Fitting a nanobody to a Gemmataceae protein

A leucine on a helix sits at the heart of this site, offering a hydrophobic surface among charged neighbours. The target is a polymerase/histidinol phosphatase N-terminal domain-containing protein from Gemmataceae, and the binder is a nanobody. All structures and binding effects here are computed, and only experiments could confirm them.

Target sequence: MKFDLHLHTSRHSPDSIMHPHELVRRAVEVGLDGIVITEHDYQWPDDELEELRALAPELVILSGIEVSGRDGDLLVYGATDATKLRRGMYWVDLCREAHAQGAATIAAHPNRWGQQFEGIYLSKHPELDGIEMLSNNMDDDLRRRAKDLRERYPQFACLGNSDGHEPEVVGIGFTEFQIPIRNNADLVRAIQGRFCEPKTRNRRATRC

Starting nanobody: EVQLVESGGGLVQAGGSLRLSCVASGIDVRGSVIAWYRQPPGNERDWVATIHKEKISYADSVKGRFTVSRDNAKNTLYLQMNSLEPEDTATYYCWDFFQDIWGQGTLVTVSS

Computed backbone of the complex, before any changes:
């Protein structure tokens, strides 16, 4: 199944120009099987997602959160109380809280903080499940640094996403899951079990 | 040219009923994804219900009180609103998802 797991809408992310309806339409158009909406410091309640699910019943629509952590941005999937994942918390504390809720933790675009990432990881040992290998805001140097991190830390799950703030980039990077994803529990299991592979749309697959 | 025209709004007392119509032209309602939205005075537009093929989905606030139906011969959707409450006061719109086309709306006022 093909998912874009890092998406912002104009409803809850101030820097996004992408209306939630535009996101759903674009996701169907580009052939995604699912999306995860990850607003800045906000997780959509499940009943708010029903509006979007009604438009495209074949598209799996889930919510997570991109937390503005002190160490950098953290993607959290499967949180049951995202109000405990507060902006400005350290990754060590964010990962502990997320895992206590049964959620998975992914370092968002770690290559922008590649030097900071390793220093934090090696000194504080945050319980990260993985890293985001691909996003639309990464150049070739940043992608190469992400590949180097994956090789150095083979225990990480690797995701591909768009970090989409506009419809044109939805699904330009995506994650291919090797198991069915129907809900957040399935998503967490797939990430933590490493049943995921980062991919790009309309490009040669990047060897990771 | 794709158009959606709502009608059937008006003033009704709490506990009453109304049926709204959405007449489509330039599209076929059978193959469309059409939703009802409502905008309460001074508020943002709220989702009410959506029809996708034979599947009808409702917002929690209207489940059991509102019913969507379709008349394919008239190319028309209906919103049957029962047990109306003052909180249902709004301008009601129909919207086509694929064309991104809104109707001009019909006002429903529910008095206490």
């Amino acid at each position: 199944m093909k998912f874009d797991l890092h998406l912002h809408t104009s409803r809850h992310s101030p820097d996004s120009i992408m209306h939630p309806h535009e996101l759903v339409r674009r996701a169907v158009e580009v052939g995604l099987d699912g999306i995860v909406i990850t607003e800045h410091d906000y997780q959509w309640p499940d009943d708010e997602l029903e509006e979007l699910r009604a438009l495209a019943p074949e598209l799996v629509i889930l919510s997570g959160i991109e937390v503005s952590g002190r160490d950098g941005d953290l993607l959290v999937y499967g949180a049951t109380d995202a109000t405990k994942l507060r902006r400005g918390m350290y990754w060590v504390d964010l990962c502990r809280e997320a895992h206590a809720q049964g959620a998975a933790t992914i370092a968002a675009h770690p290559n922008r903080w590649g030097q900071q990432f390793e220093g934090i990881y090696l000194s504080k040992h945050p319980e990260l499940d993985g890293i985001e290998m691909l996003s639309n805001n990464m150049d070739d140097d940043l992608r190469r640094r992400a590949k180097d991190l994956r090789e150095r830390y083979p225990q990480f799950a690797c995701l591909g996403n768009s970090d989409g703030h506009e419809p044109e980039v939805v699904g330009i990077g995506f994650t291919e899951f090797q198991i069915p994803i129907r809900n957040n529990a399935d998503l967490v299991r797939a990430i933590q079990g490493r049943f995921c592979e980062p991919k790009t749309r309309n490009r040669r697959a990047t060897r990771c | 040219e794709v158009q959606l025209v709502e009608s059937g709004g008006g003033l009704v007392q709490a506990g009453g009923s109304l049926r709204l119509s959405c007449v489509a032209s330039g599209i076929d309602v059978r193959g469309s994804v059409i939703a009802w939205y409502r905008q309460p005075p001074g508020n943002e537009r709220d989702w009410v219900a959506t029809i996708h093929k034979e599947k009808i989905s409702y917002a929690d606030s209207v489940k059991g009180r509102f019913t969507v139906s379709r008349d394919n011969a008239k190319n028309t959707l209906y919103l049957q609103m029962n047990s109306l409450e003052p909180e249902d006061t709004a301008t009601y719109y129909c919207w086509d998802f694929f064309q991104d086309i809104w109707g001009q709306g019909t006002l429903v006022t529910v008095s206490s």

Numbering runs sequentially along each chain, not by an antibody scheme. At the start, binder V33, W95 and F97 surround that leucine, target L55. Each trial mutates the parent, meaning the best nanobody so far.

Problem 1. Binder H52, in CDR2, rests against target P57. Is H52->N likely to gain or lose affinity?

Solution. It is predicted to lose affinity, so the parent stays. N52 keeps the proline contact and adds a hydrogen bond to the backbone of target L55, which leaves the loss unexplained.

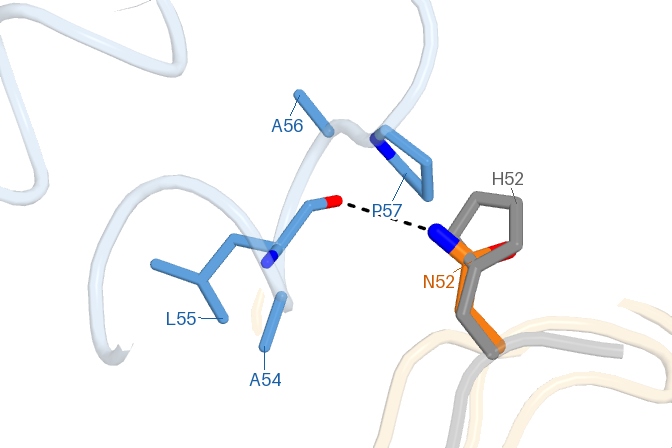
H52->N beside target A54, L55, A56 and P57, with the old side chain gray, the new one orange and target residues blue. Each close-up shows one of several predicted models, with close polar atoms joined by dashes; the description keeps to bonds found in a majority of the models.

Problem 2. In CDR2, T50 lies against target A54 and S57 grazes it. In CDR3, F97 contacts target V24, R25 and L55, and its backbone hydrogen-bonds to that arginine. How do T50->Y, S57->L and F97->P alter recognition?

Solution. Predicted recognition worsens sharply, and no reliable binding arrangement emerges. Proline removes the aromatic ring and constrains the backbone, but any of these mutations could be responsible.

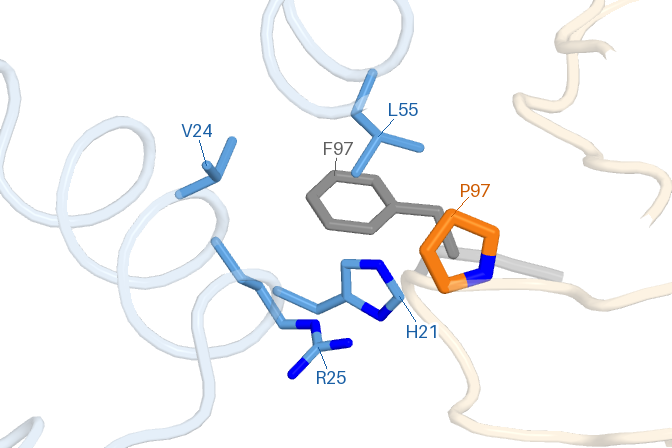
F97->P overlaid on the parent's pose, with target H21, V24, R25 and L55.

Problem 3. K55, in CDR2, brushes target P57. Does the K55->N variant outperform the parent?

Solution. No, it is predicted to underperform. N55 has no lasting contact with the target, perhaps because it is shorter, though so light a touch hardly explains the loss.

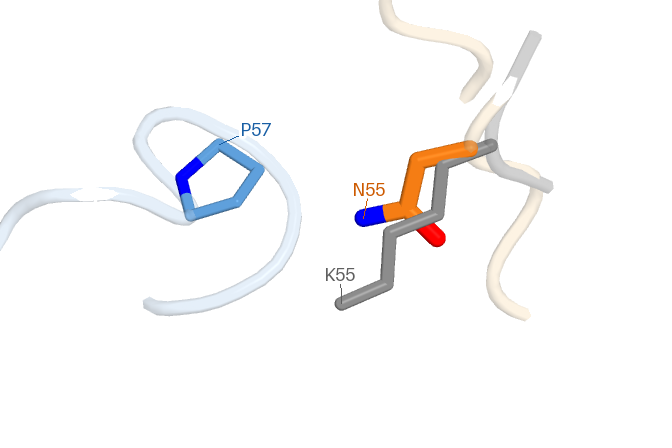
K55->N beside target P57.

Problem 4. The ring of binder F97 lies across target V24, R25 and L55. What is the binding consequence of F97->Q?

Solution. Predicted binding is greatly reduced, and the nanobody's placement becomes uncertain. A flexible, polar amide probably cannot replace a ring against valine, leucine and the hydrocarbon stem of arginine.

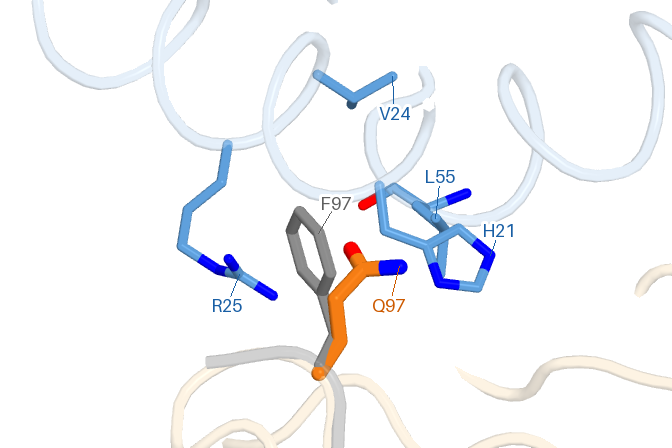
F97->Q overlaid on the parent's pose, with target H21, V24, R25 and L55.

Problem 5. V33, in CDR1, shares target L55 with binder F97, while binder S57 skims target A54. After V33->L, S57->W and F97->Y, how well does the nanobody bind?

Solution. Far less well, by prediction, with no dependable pose. Every replacement is larger, so crowding is plausible, but their effects cannot be separated.

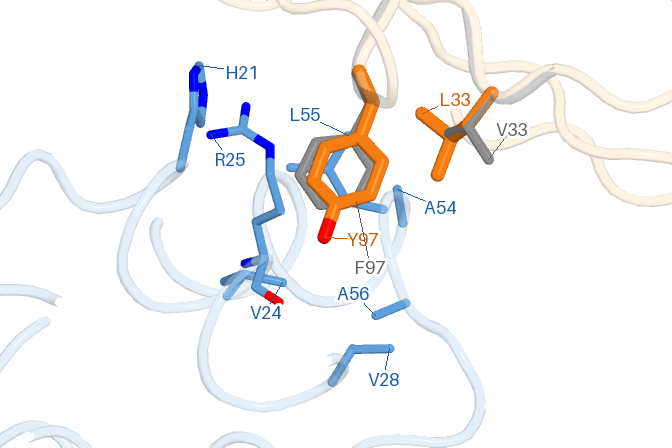
F97->Y and V33->L overlaid on the parent's pose, near target V24, R25, A54 and L55.

Problem 6. Q99, in CDR3, makes no consistent contact with the target. Any binding penalty or bonus from Q99->R?

Solution. A large predicted penalty, with no convincing complex. The contacts offer no reason, although added positive charge might disfavor a loop that binds target R25.

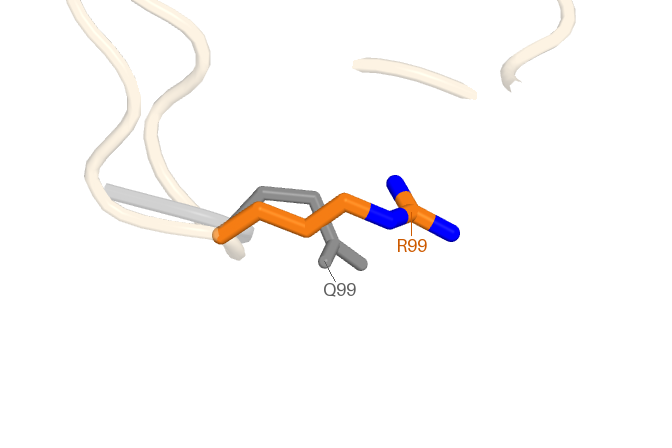
Q99->R overlaid on the parent's pose, with no target residue close enough to draw.

Problem 7. I56, in CDR2, has no regular partner on the target. Is I56->L likely to gain or lose affinity?

Solution. Likely neither: predicted affinity holds, and the parent stays. L56 also remains out of contact, which fits a quiet exchange of similar hydrophobic residues.

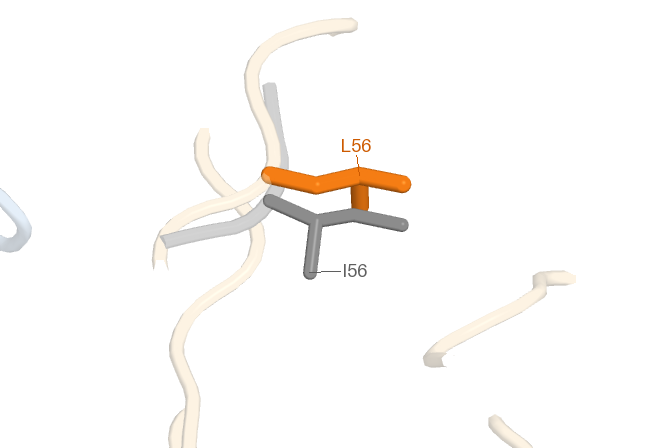
I56->L, with no target residue close enough to draw.

Problem 8. D100, in CDR3, just reaches target R25. How does D100->E alter recognition?

Solution. Modelled recognition worsens greatly. Yet the longer E100 presses against target R25 and forms a salt bridge with it. These contacts do not explain the result, and an attractive charge pair need not improve a design.

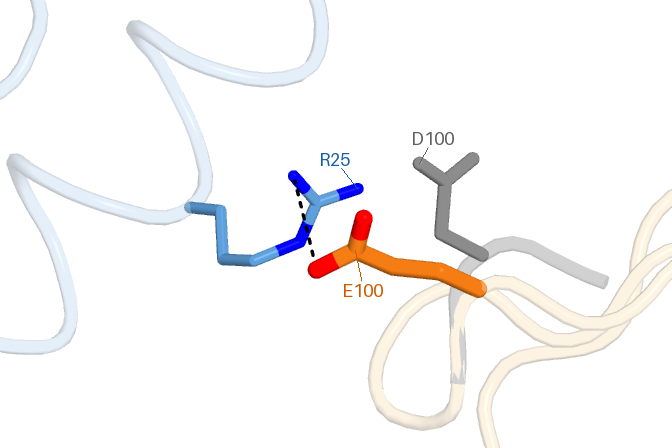
D100->E beside target R25.

Problem 9. G31 in CDR1 and K53 in CDR2 lack stable target contacts, and F98 in CDR3 grazes target R25. Does a variant with G31->T, K53->G and F98->W outperform the parent?

Solution. Yes, it is predicted to outperform, and all three mutations carry forward. T31 and G53 remain out of contact, while W98 settles against target R25 and V28. Its larger ring probably covers more of the helix, though this trial alone cannot assign credit.

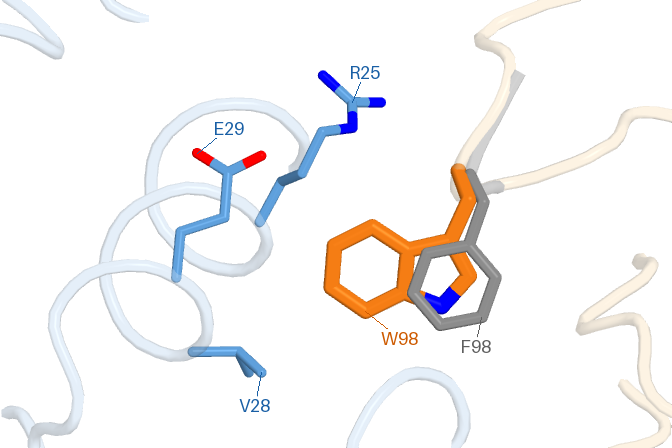
F98->W beside target R25, V28 and E29.

Problem 10. Binder W98 now covers target R25 and V28. What is the binding consequence of W98->F?

Solution. Computed binding is greatly reduced. F98 loses target V28 and only brushes the arginine. Because binder T31 and G53 remain, this isolates the value of tryptophan, which probably lies in its reach.

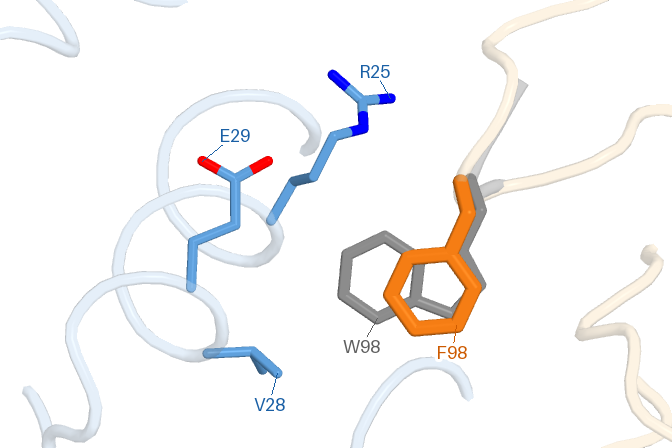
W98->F beside target R25, V28 and E29.

Problem 11. Binder F97 still spans target V24, R25 and L55. After F97->S, how well does the nanobody bind?

Solution. It is expected to bind far less well, and finds no trustworthy pose. Small, polar serine probably leaves the hydrophobic patch uncovered, even with W98 next door.

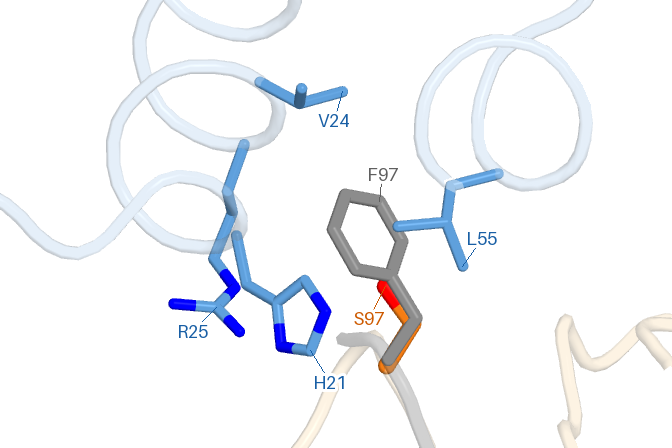
F97->S overlaid on the parent's pose, with target H21, V24, R25 and L55.

Problem 12. Binder K55, S57 and D100 lightly touch target P57, A54 and R25, respectively. Any binding penalty or bonus from K55->M, S57->T and D100->N?

Solution. A heavy predicted penalty, with the binding geometry unresolved. Losing the negative charge near target R25 may matter, but no mutation is isolated.

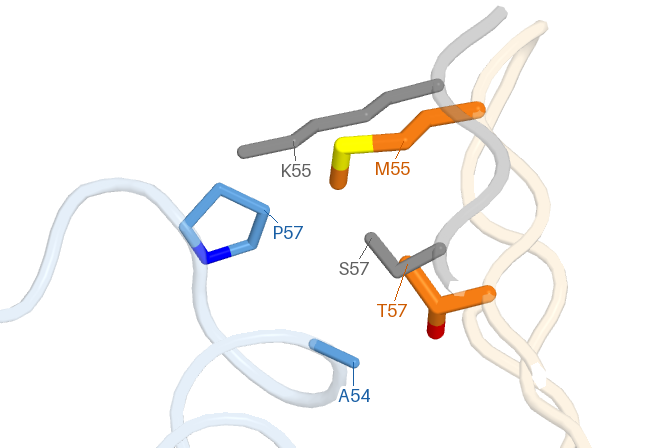
S57->T and K55->M beside target A54 and P57.

Problem 13. Binder H52 rests on target P57, in a parent that now carries T31, G53 and W98. Is H52->N likely to gain or lose affinity?

Solution. It is predicted to gain affinity, and N52 joins the parent. Its amide hydrogen-bonds to the backbone of target A54 as well as L55, at the helix end, and the proline contact survives. The same mutation loses in trial 1, where the bond to target A54 is absent. Flexible G53 may let its neighbour sit better, though the other inherited mutations could contribute.

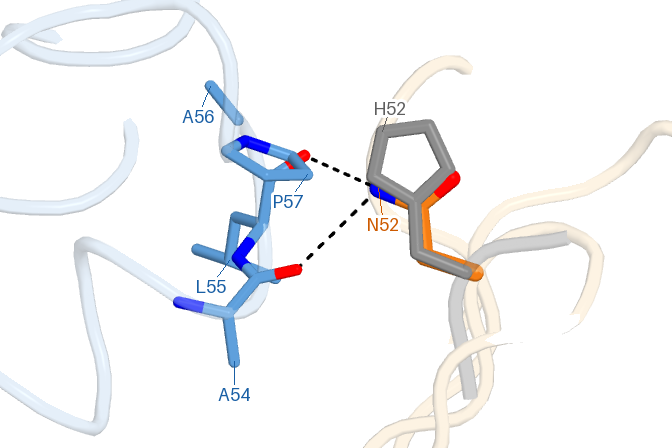
H52->N beside target A54, L55, A56 and P57.

Problem 14. Binder T50 touches target A54, binder N52 bonds to the helix end, and binder F97 covers target V24, R25 and L55. How do T50->M, N52->W and F97->E alter recognition?

Solution. Predicted recognition worsens severely, leaving no credible pose. Tryptophan removes the bonding amide and glutamate brings charge to a hydrophobic patch, but the blame cannot be divided among the three mutations.

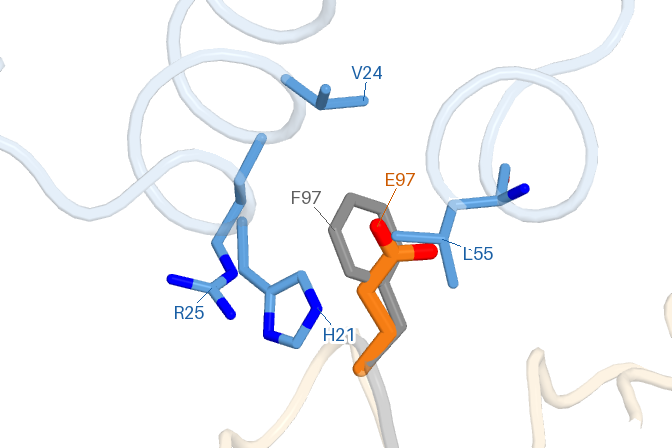
F97->E overlaid on the parent's pose, with target H21, V24, R25 and L55.

Problem 15. Binder V33 contacts target L55, while binder K55 and S57 skim target P57 and A54. Does a variant with V33->T, K55->N and S57->Y outperform the parent?

Solution. No, they are predicted to perform alike, so the parent stays. T33, shaped like valine, keeps target L55. Binder N55 loses contact, and Y57 leans on target A54. Gains and losses may cancel.

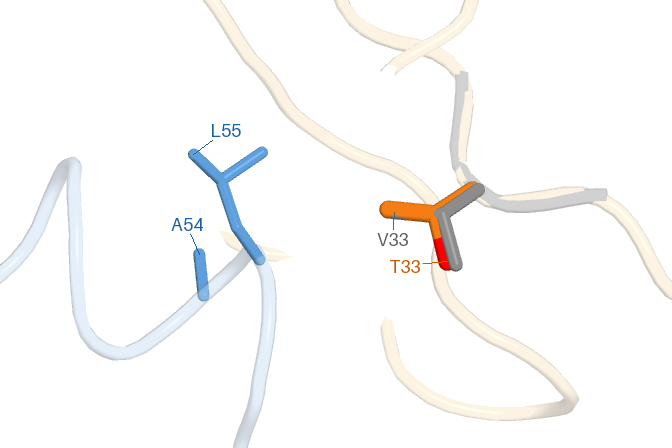
V33->T beside target A54 and L55.

Problem 16. Binder F97 meets target V24, R25 and L55. What is the binding consequence of F97->L?

Solution. Predicted binding is reduced. L97 keeps target L55 and the backbone hydrogen bond, but no longer nestles against target V24 and R25. Binder T50 and K55 gain contact with target L55 and P57, respectively, while binder N52 loses its bond to target A54. Leucine seems hydrophobic enough to hold the pose but too small to span the patch.

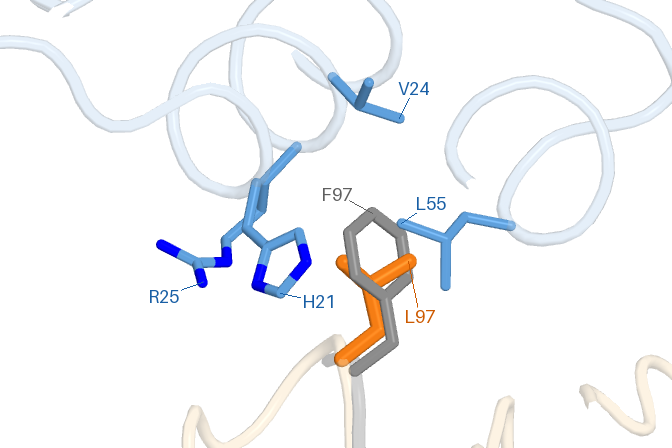
F97->L beside target H21, V24, R25 and L55.

Problem 17. Binder N52 bonds to the backbone of target A54 and L55 and touches target P57. After N52->I, how well does the nanobody bind?

Solution. Much less well, by prediction, with no assured placement. Isoleucine's side chain cannot form hydrogen bonds, and its branching may crowd the helix end.

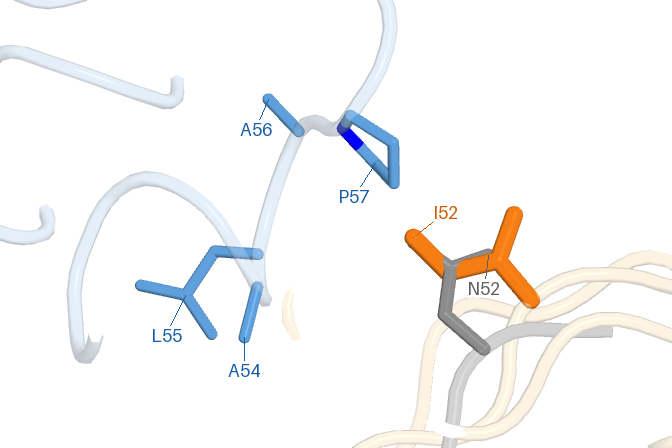
N52->I beside target A54, L55, A56 and P57.

The best design comes from trial 13. It carries G31->T, H52->N, K53->G and F98->W, and is predicted to bind far better than the start, with a confidently modelled interface.

Final nanobody: EVQLVESGGGLVQAGGSLRLSCVASGIDVRTSVIAWYRQPPGNERDWVATINGEKISYADSVKGRFTVSRDNAKNTLYLQMNSLEPEDTATYYCWDFWQDIWGQGTLVTVSS

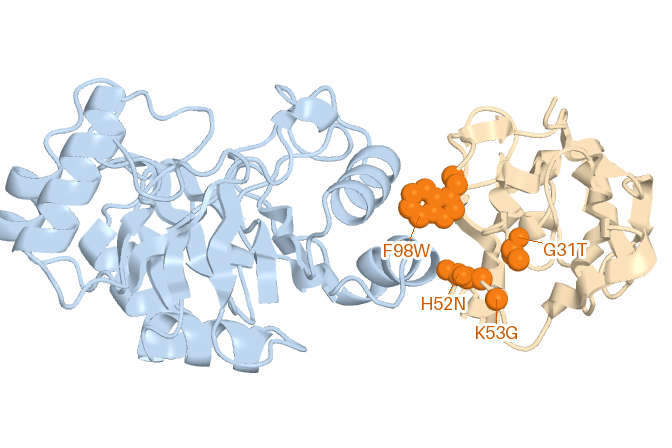
The final complex, with the target pale blue, the binder pale orange and side chains that differ from the start as orange spheres.

The predictions favor broad aromatic side chains in CDR3: phenylalanine at 97 across target V24, R25 and L55, and tryptophan at 98 over target R25 and V28. At binder position 52 they favor asparagine bonding to the target backbone, a benefit seen only alongside T31, G53 and W98. They also favor keeping binder D100, which forms a salt bridge with target R25 in the final model.

Around this core, binder V33 and W95 contact target L55, and binder T50 meets target A54. Framework Y37 hydrogen-bonds to target H21 and E51, and framework W47 rests on target E50 and E51, though binder Y37, W47 and W95 go untested. The predictions advise against polar or smaller side chains at binder position 97, a smaller ring at 98, arginine at 99, glutamate at 100 and isoleucine at 52.